The target is a pyocin activator PrtN family protein from Acinetobacter ursingii.

Target sequence: MNRNEFFQKILIEQFGSPTPLLDEVAKVYYPRLSRPKLLEKARLGKFPFKCFRLGEGQKSPYIVDIFSFAKFLSEKFSDGNSLNTGI

Starting nanobody, numbered sequentially along the chain: QVQLAETGGGLVQPGGARTLSCAASESISSFFFTGWYRQAPGKPRELVAEIFNTGDTFYGDSLKGRFTISRDNAANTVNLQMNNLAPEDTALYYCNALLFTGDGVEAYWGQGTQVTVSS

Structure prediction before any mutation:
């Protein structure tokens, strides 16, 4: 199992789906981000993962593409390089 | 800020064993993962092992099953047990951790602890 596949396994196991709700992911990984800021970040594409609205309305929930999140994490740490702060 | 401190380095004989410890200033259960990297002179830094908040572990390809990562929640440490050490294991060993801060993803690194395998 390569590292990208390992991160996929961990995240899917944690959230029970390859496409969990953004609210569920953020509860764990962005717990201090207010809901207006969460939605703004999603709309502007500023998360390290892809996320999409399920429907066409502004009240449709966002879902997270876990595969894109796993790819980000695996690439960030695969070669031993890291940013010091604030990605 | 999160602070990580490595201990347990030093000089060791070939075939010997050593345990490195990484102490954290915050609970290790709050990190997405904690891991160990190493860097020998003139070589790129390479992954040794990671342990995730789920308890799952991942190892770098070059270790041949000689190293084991574990966590001790009571001591608030992440430990690397190294067995059957060889001169190619001589390196500066770094602890790192990944934390989601609400504003983004942050990685923290210790200063490193030197392991030197003699002969």
């Amino acid at each position: 199992m390569n590292r990208n596949e390992f991160f996929q396994k961990i995240l899917i196991e944690q959230f029970g789906s390859p496409t969990p709700l953004l609210d569920e992911v953020a509860k764990v990984y962005y717990p201090r981000l207010s809901r207006p800021k969460l939605l703004e970040k999603a709309r502007l594409g500023k998360f390290p993962f892809k996320c999409f609205r399920l429907g066409e309305g502004q009240k449709s929930p966002y879902i997270v593409d876990i595969f894109s999140f796993a790819k980000f994490l695996s690439e960030k740490f695969s070669d031993g390089n890291s940013l010091n702060t604030g990605i | 800020q999160v602070q990580l401190a490595e201990t347990g380095g030093g000089l060791v004989q070939p075939g010997g064993a050593r345990t490195l410890s990484c102490a954290a200033s915050e609970s290790i259960s709050s990190f997405f993962f904690t891991g160990w990297y190493r860097q020998a002179p003139g070589k790129p830094r390479e992954l040794v092992a990671e342990i995730f908040n789920t308890g799952d572990t991942f190892y770098g390809d070059s270790l041949k099953g000689r190293f084991t990562i574990s966590r001790d929640n009571a001591a608030n440490t992440v430990n690397l047990q190294m067995n059957n050490l060889a001169p190619e294991d001589t390196a500066l060993y770094y602890c790192n951790a990944l934390l989601f801060t609400g504003d983004g993803v942050e990685a923290y690194w210790g200063q490193g602890t030197q392991v030197t395998v003699s002969s």

The structures here are computed rather than measured, so every effect on binding is a prediction.

## Step 1: Positions 58 and 102

What do tyrosine in place of Phe58 and aspartate in place of Gly102 do for the nanobody? Predicted affinity is essentially unchanged. Tyr58 hydrogen-bonds to the backbone of the target's Met1 but gives up packing on Asn2 and Arg3, while Asp102 meets the target's Leu33 and Lys41. The starting design remains the reference.

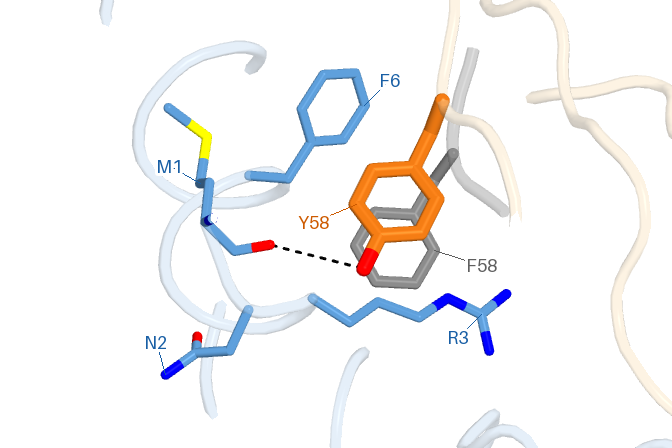
Tyrosine in place of Phe58 near the target's Met1, Asn2, Arg3 and Phe6, with the old side chain gray, the new one orange and target residues blue. Here and below, any dashes link polar atoms that lie close in one sampled model; a bond that most other predictions lack is treated as absent in the text.

## Step 2: Two CDR3 positions

How about isoleucine in place of both Phe100 and Gly102? The pair ranks higher and becomes the reference. Ile100 keeps the target's Tyr29 and Phe69 and trades Tyr30 for Leu73. Ile102 settles against the target's Tyr30, Leu33 and Lys41, which glycine only grazed. The pose shifts, and the binder's Asp103 gains a salt bridge to Lys41. Fuller coverage of this largely hydrophobic patch may explain the gain.

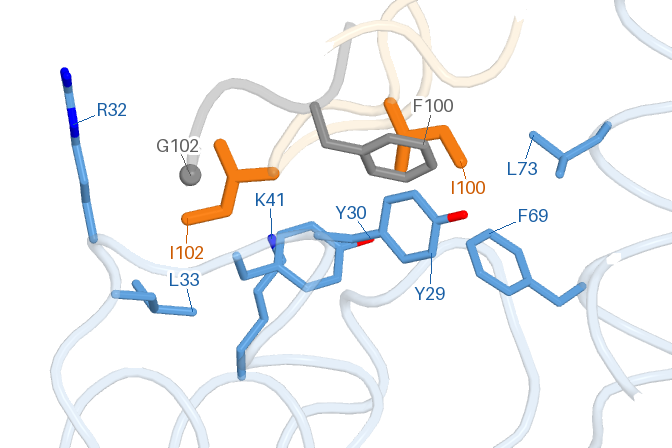
Isoleucines at 100 and 102, with the target's Tyr29, Tyr30, Leu33, Lys41, Phe69 and Leu73.

## Step 3: Position 54

Can CDR2 take serine in place of Thr54? The change is expected to hurt, so threonine stays. Thr54 rests against the target's Gln14, whereas serine, a methyl group smaller, only brushes Ile10. That methyl probably supplies useful packing.

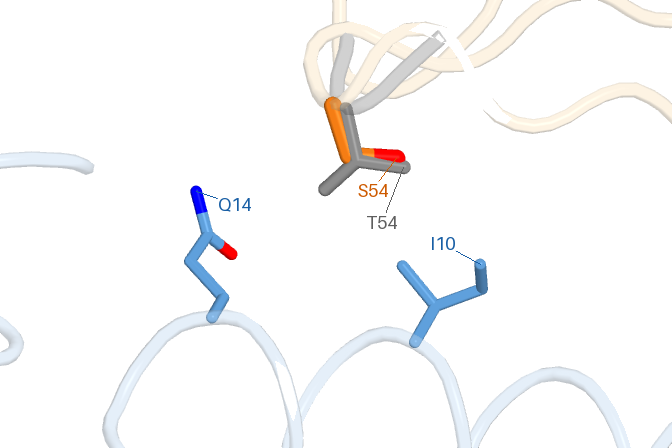
Serine in place of Thr54, near the target's Ile10 and Gln14.

## Step 4: Position 107

What happens with leucine in place of Ala107 in CDR3? Predicted affinity increases, and leucine joins the reference. Alanine touched the target's Leu83, while the longer side chain lies along its helix at Phe77, Gly80 and Asn81. Since glycine has no side chain, Gly80 plausibly leaves room for leucine to nestle in.

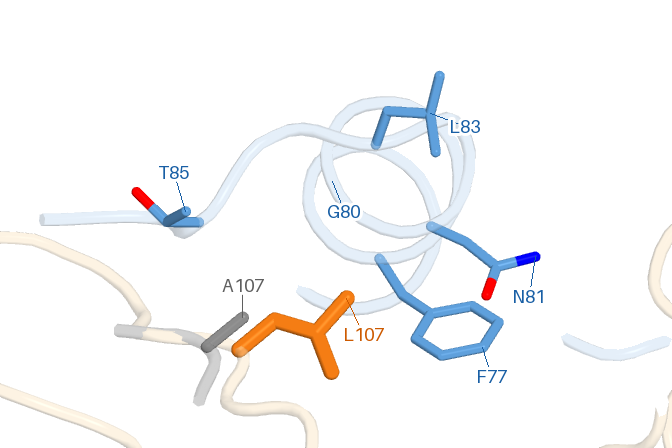
Leucine in place of Ala107, with the target's Phe77, Gly80, Asn81 and Leu83.

## Step 5: Position 52

Does leucine work in place of Phe52 in CDR2? It scores below the reference and is dropped. Both side chains reach the target's Phe6, Phe7 and Ile10, but a flat ring may fit those aromatic neighbors better. The binder's Phe32 also loses touch with the target's Ile10.

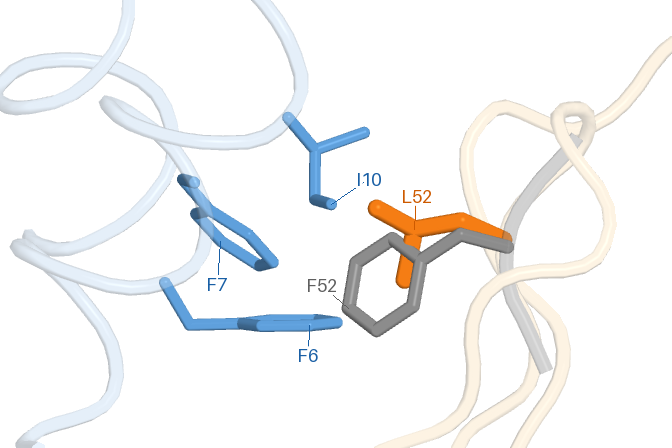
Leucine in place of Phe52, beside the target's Phe6, Phe7 and Ile10.

## Step 6: Positions 58 and 106

What about leucine in place of both Phe58 and Glu106? Together they are computed to be favorable, and both carry forward. Leu58 sits on the target's Phe6 just as phenylalanine did, and neither residue at 106 holds a steady contact. The contacts don't explain this gain.

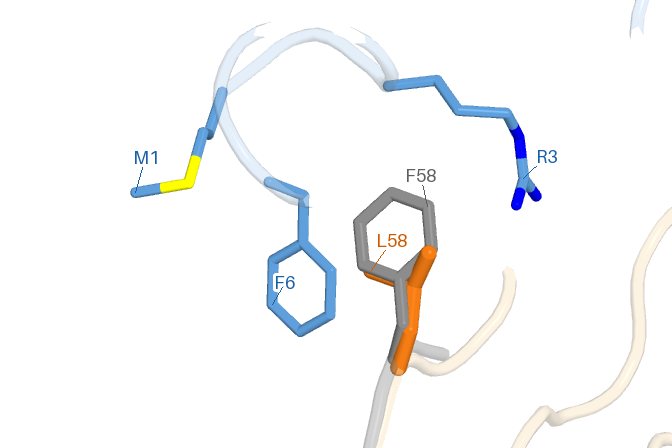
Leucine in place of Phe58, near the target's Met1, Arg3 and Phe6.

## Step 7: Positions 50 and 53

How does CDR2 fare with tyrosine in place of both Glu50 and Asn53? The design ranks far lower, and the reference stands. Glu50 formed a salt bridge with the target's Arg3, and Asn53 a hydrogen bond with its Tyr29. With two bulky rings replacing them, no reliable binding arrangement emerges, and either could be responsible.

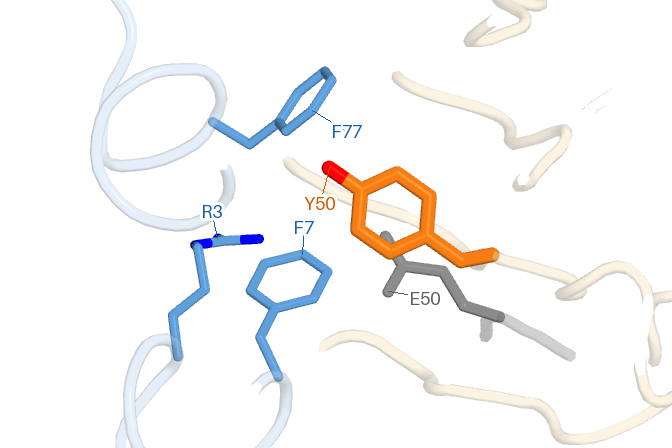
Tyrosine in place of Glu50, with the target's Arg3, Phe7 and Phe77.

## Step 8: Two CDR1 positions

What follows from histidine in place of Phe32 and isoleucine in place of Phe33? Predicted affinity decreases sharply, so both phenylalanines stay. Phe32 spans the target's Phe7, Ile10, Leu11, Tyr29 and Leu73, but the more polar histidine retains only Tyr29. Ile33 preserves contact with the target's Phe7 and Phe77, making position 32 the likelier cause.

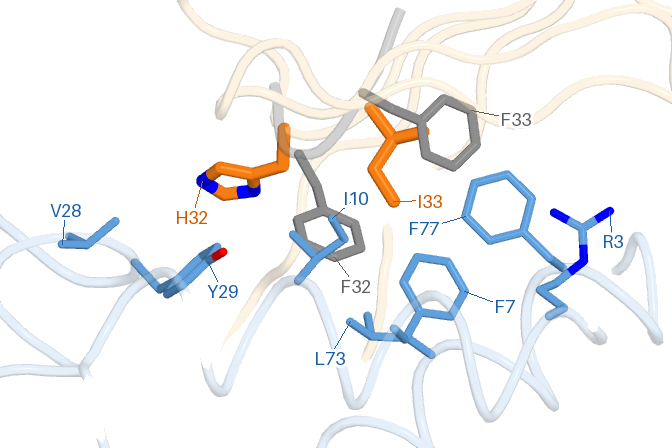
Histidine at 32 and isoleucine at 33, with the target's Phe7, Ile10, Tyr29, Leu73 and Phe77.

## Step 9: Position 58

And alanine in place of Leu58? This change is computed to be unfavorable, and leucine remains. Alanine still touches the target's Phe6, but a lone methyl presumably covers less of the ring.

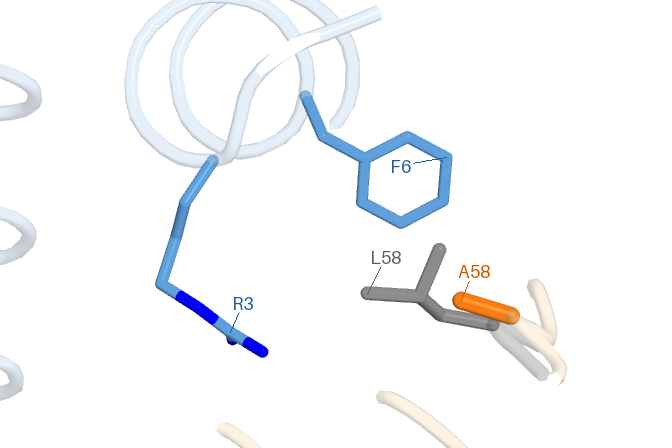
Alanine in place of Leu58, near the target's Arg3 and Phe6.

## Step 10: Positions 50 and 102

What is the effect of threonine in place of Glu50 and glycine in place of Ile102? The pair scores far below the reference and is set aside. Thr50 touches the target's Phe77 but cannot form the salt bridge to Arg3. Glycine only skims the surface where isoleucine packed against the target's Tyr30, Leu33 and Lys41. Both losses may matter.

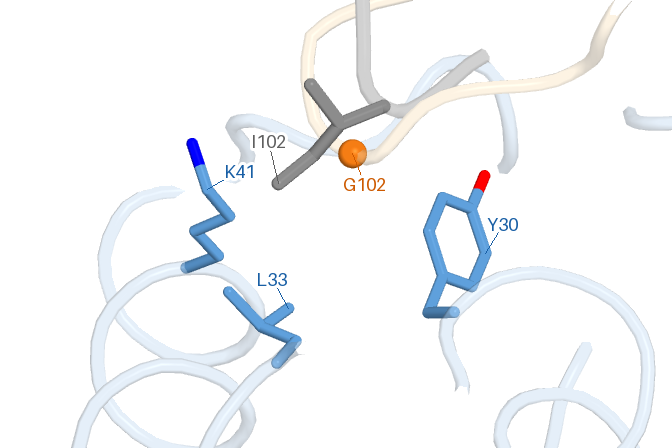
Glycine in place of Ile102, with the target's Tyr30, Leu33 and Lys41.

## Step 11: Positions 56 and 105

Where do asparagine in place of Asp56 and alanine in place of Val105 lead? The combination is expected to help and becomes the reference. Asp56 formed a salt bridge with the target's Lys9 but sat near its negatively charged Glu13. Neutral asparagine gives up the bridge and hydrogen-bonds to Glu13, while Ala105 keeps valine's contact with the target's Lys76. Relief of repulsion is a plausible reason, though neither change is tested alone.

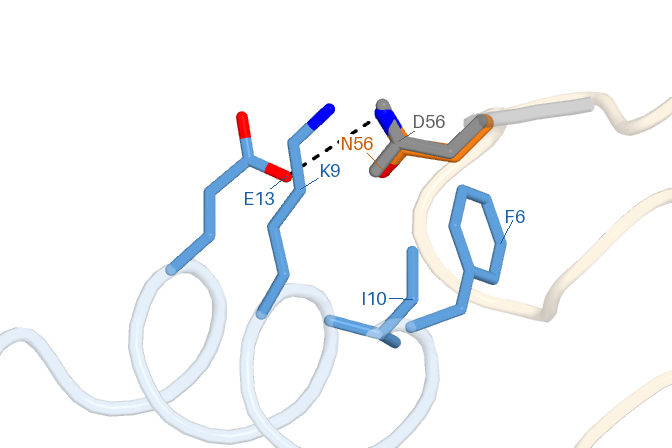
Asparagine in place of Asp56, among the target's Phe6, Lys9, Ile10 and Glu13.

## Step 12: Positions 53 and 98

How do glutamate in place of Asn53 and valine in place of Leu98 compare? They rank much lower, and neither is kept. Position 53 switches its hydrogen bond from the target's Tyr29 to Gln14, and Val98 meets the target's Phe77 where leucine made only glancing contacts. The pose moves, separating the binder's Phe32 from Ile10 and its Tyr37 from Phe77, which may outweigh the new contacts.

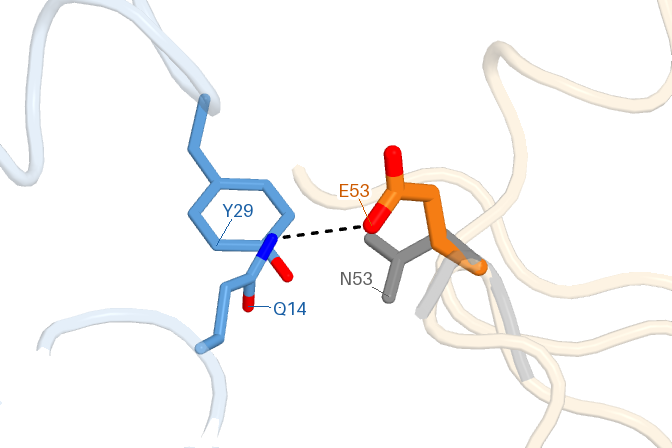
Glutamate in place of Asn53, with the target's Gln14 and Tyr29.

## Step 13: Positions 52 and 101

What comes of glutamate in place of Phe52 and proline in place of Thr101? Predicted affinity decreases steeply, leaving the reference as it is. No dependable pose is found. A charge probably suits the target's oily Phe6, Phe7 and Ile10 poorly. Thr101 hardly contacts the target, but proline could also distort CDR3.

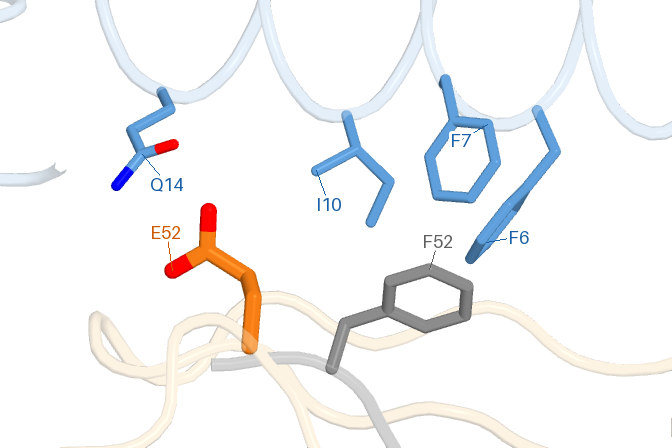
Glutamate in place of Phe52, with the target's Phe6, Phe7, Ile10 and Gln14.

## Step 14: Position 107

Is there room for glutamate in place of Leu107? It is expected to hurt badly, so leucine stays. Glutamate keeps the target's Phe77 but loses Gly80 and Asn81, and the binder's Trp109 loses its hold on the same helix. This site appears to prefer a nonpolar side chain.

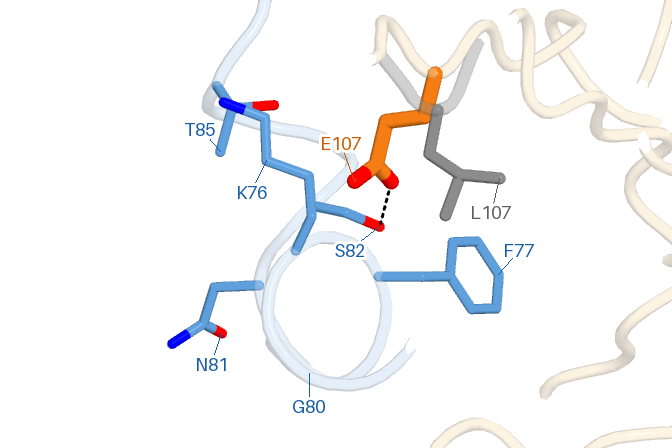
Glutamate in place of Leu107, near the target's Phe77, Gly80 and Asn81.

## Step 15: Positions 53 and 101

What about tryptophan in place of Asn53 and valine in place of Thr101? The design scores far below the reference and is discarded. It has no convincing pose. Valine is close to threonine in size, so suspicion falls on the large ring replacing asparagine's hydrogen bond to the target's Tyr29.

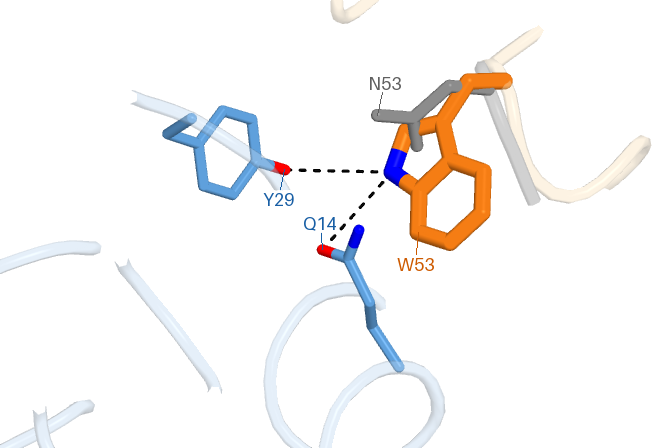
Tryptophan in place of Asn53, with the target's Gln14 and Tyr29.

## Step 16: Position 52

How does valine do in place of Phe52? It is computed to be strongly unfavorable, and phenylalanine remains. Valine touches the target's Phe6 but no longer reaches Phe7 or Ile10. Given leucine's milder loss, side-chain size seems to matter here.

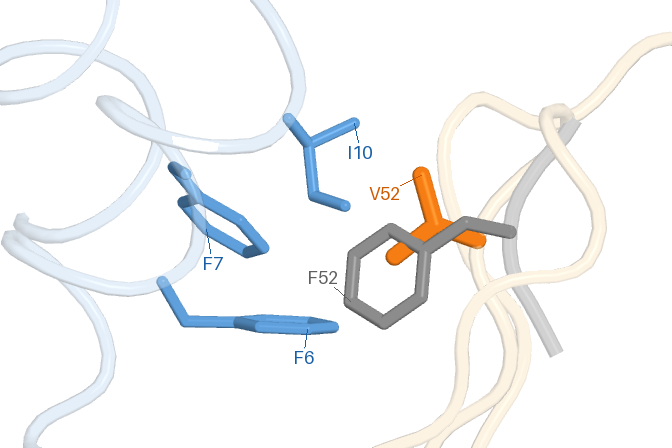
Valine in place of Phe52, beside the target's Phe6, Phe7 and Ile10.

## Step 17: Positions 32 and 107

What results from valine in place of Phe32 and asparagine in place of Leu107? The pair ranks far lower and is not kept. Val32 holds the target's Tyr29 and Leu73 but loses Phe7, Ile10 and Leu11. Asn107 swaps leucine's packing for a hydrogen bond to the backbone of the target's Lys76. The binder's salt bridges to Arg3 and Lys41 also disappear, so the damage has several possible sources.

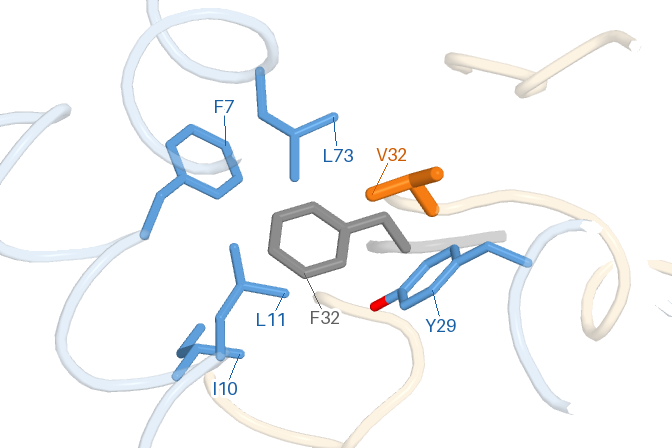
Valine in place of Phe32, with the target's Phe7, Ile10, Leu11, Tyr29 and Leu73.

## What this target wants

The best design is the reference from step 11, carrying Asn56, Leu58, Ile100, Ile102, Ala105, Leu106 and Leu107. It ranks far above the start, with a confidently modeled interface.

Its sequence: QVQLAETGGGLVQPGGARTLSCAASESISSFFFTGWYRQAPGKPRELVAEIFNTGNTLYGDSLKGRFTISRDNAANTVNLQMNNLAPEDTALYYCNALLITIDGALLYWGQGTQVTVSS

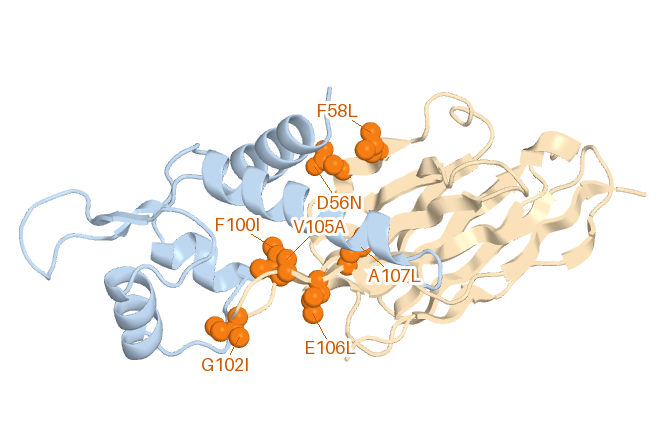
The final complex, with the target pale blue, the binder pale orange and side chains that differ from the start as orange spheres.

The predictions favor a hydrophobic center, with phenylalanines at binder positions 32 and 52 covering the target's Phe6, Phe7, Ile10 and Tyr29. Around them, aliphatic side chains fit well: Leu58 on the target's Phe6, Ile100 near Phe69 and Leu73, Ile102 at Tyr30 and Leu33, and Leu107 over Phe77 and Gly80. Thr54 is preferred to serine beside the target's Gln14.

The favored design also pairs the binder's Glu50 with Arg3, Asp103 with Lys41, Asn53 with Tyr29 and neutral Asn56 with Glu13, though no step isolates these polar contacts. The predictions argue most directly against shrinking positions 52, 54 or 58 and against a negative charge at 107. Paired changes also suggest avoiding smaller or more polar residues at 32, bulky rings at 53 and the loss of Glu50.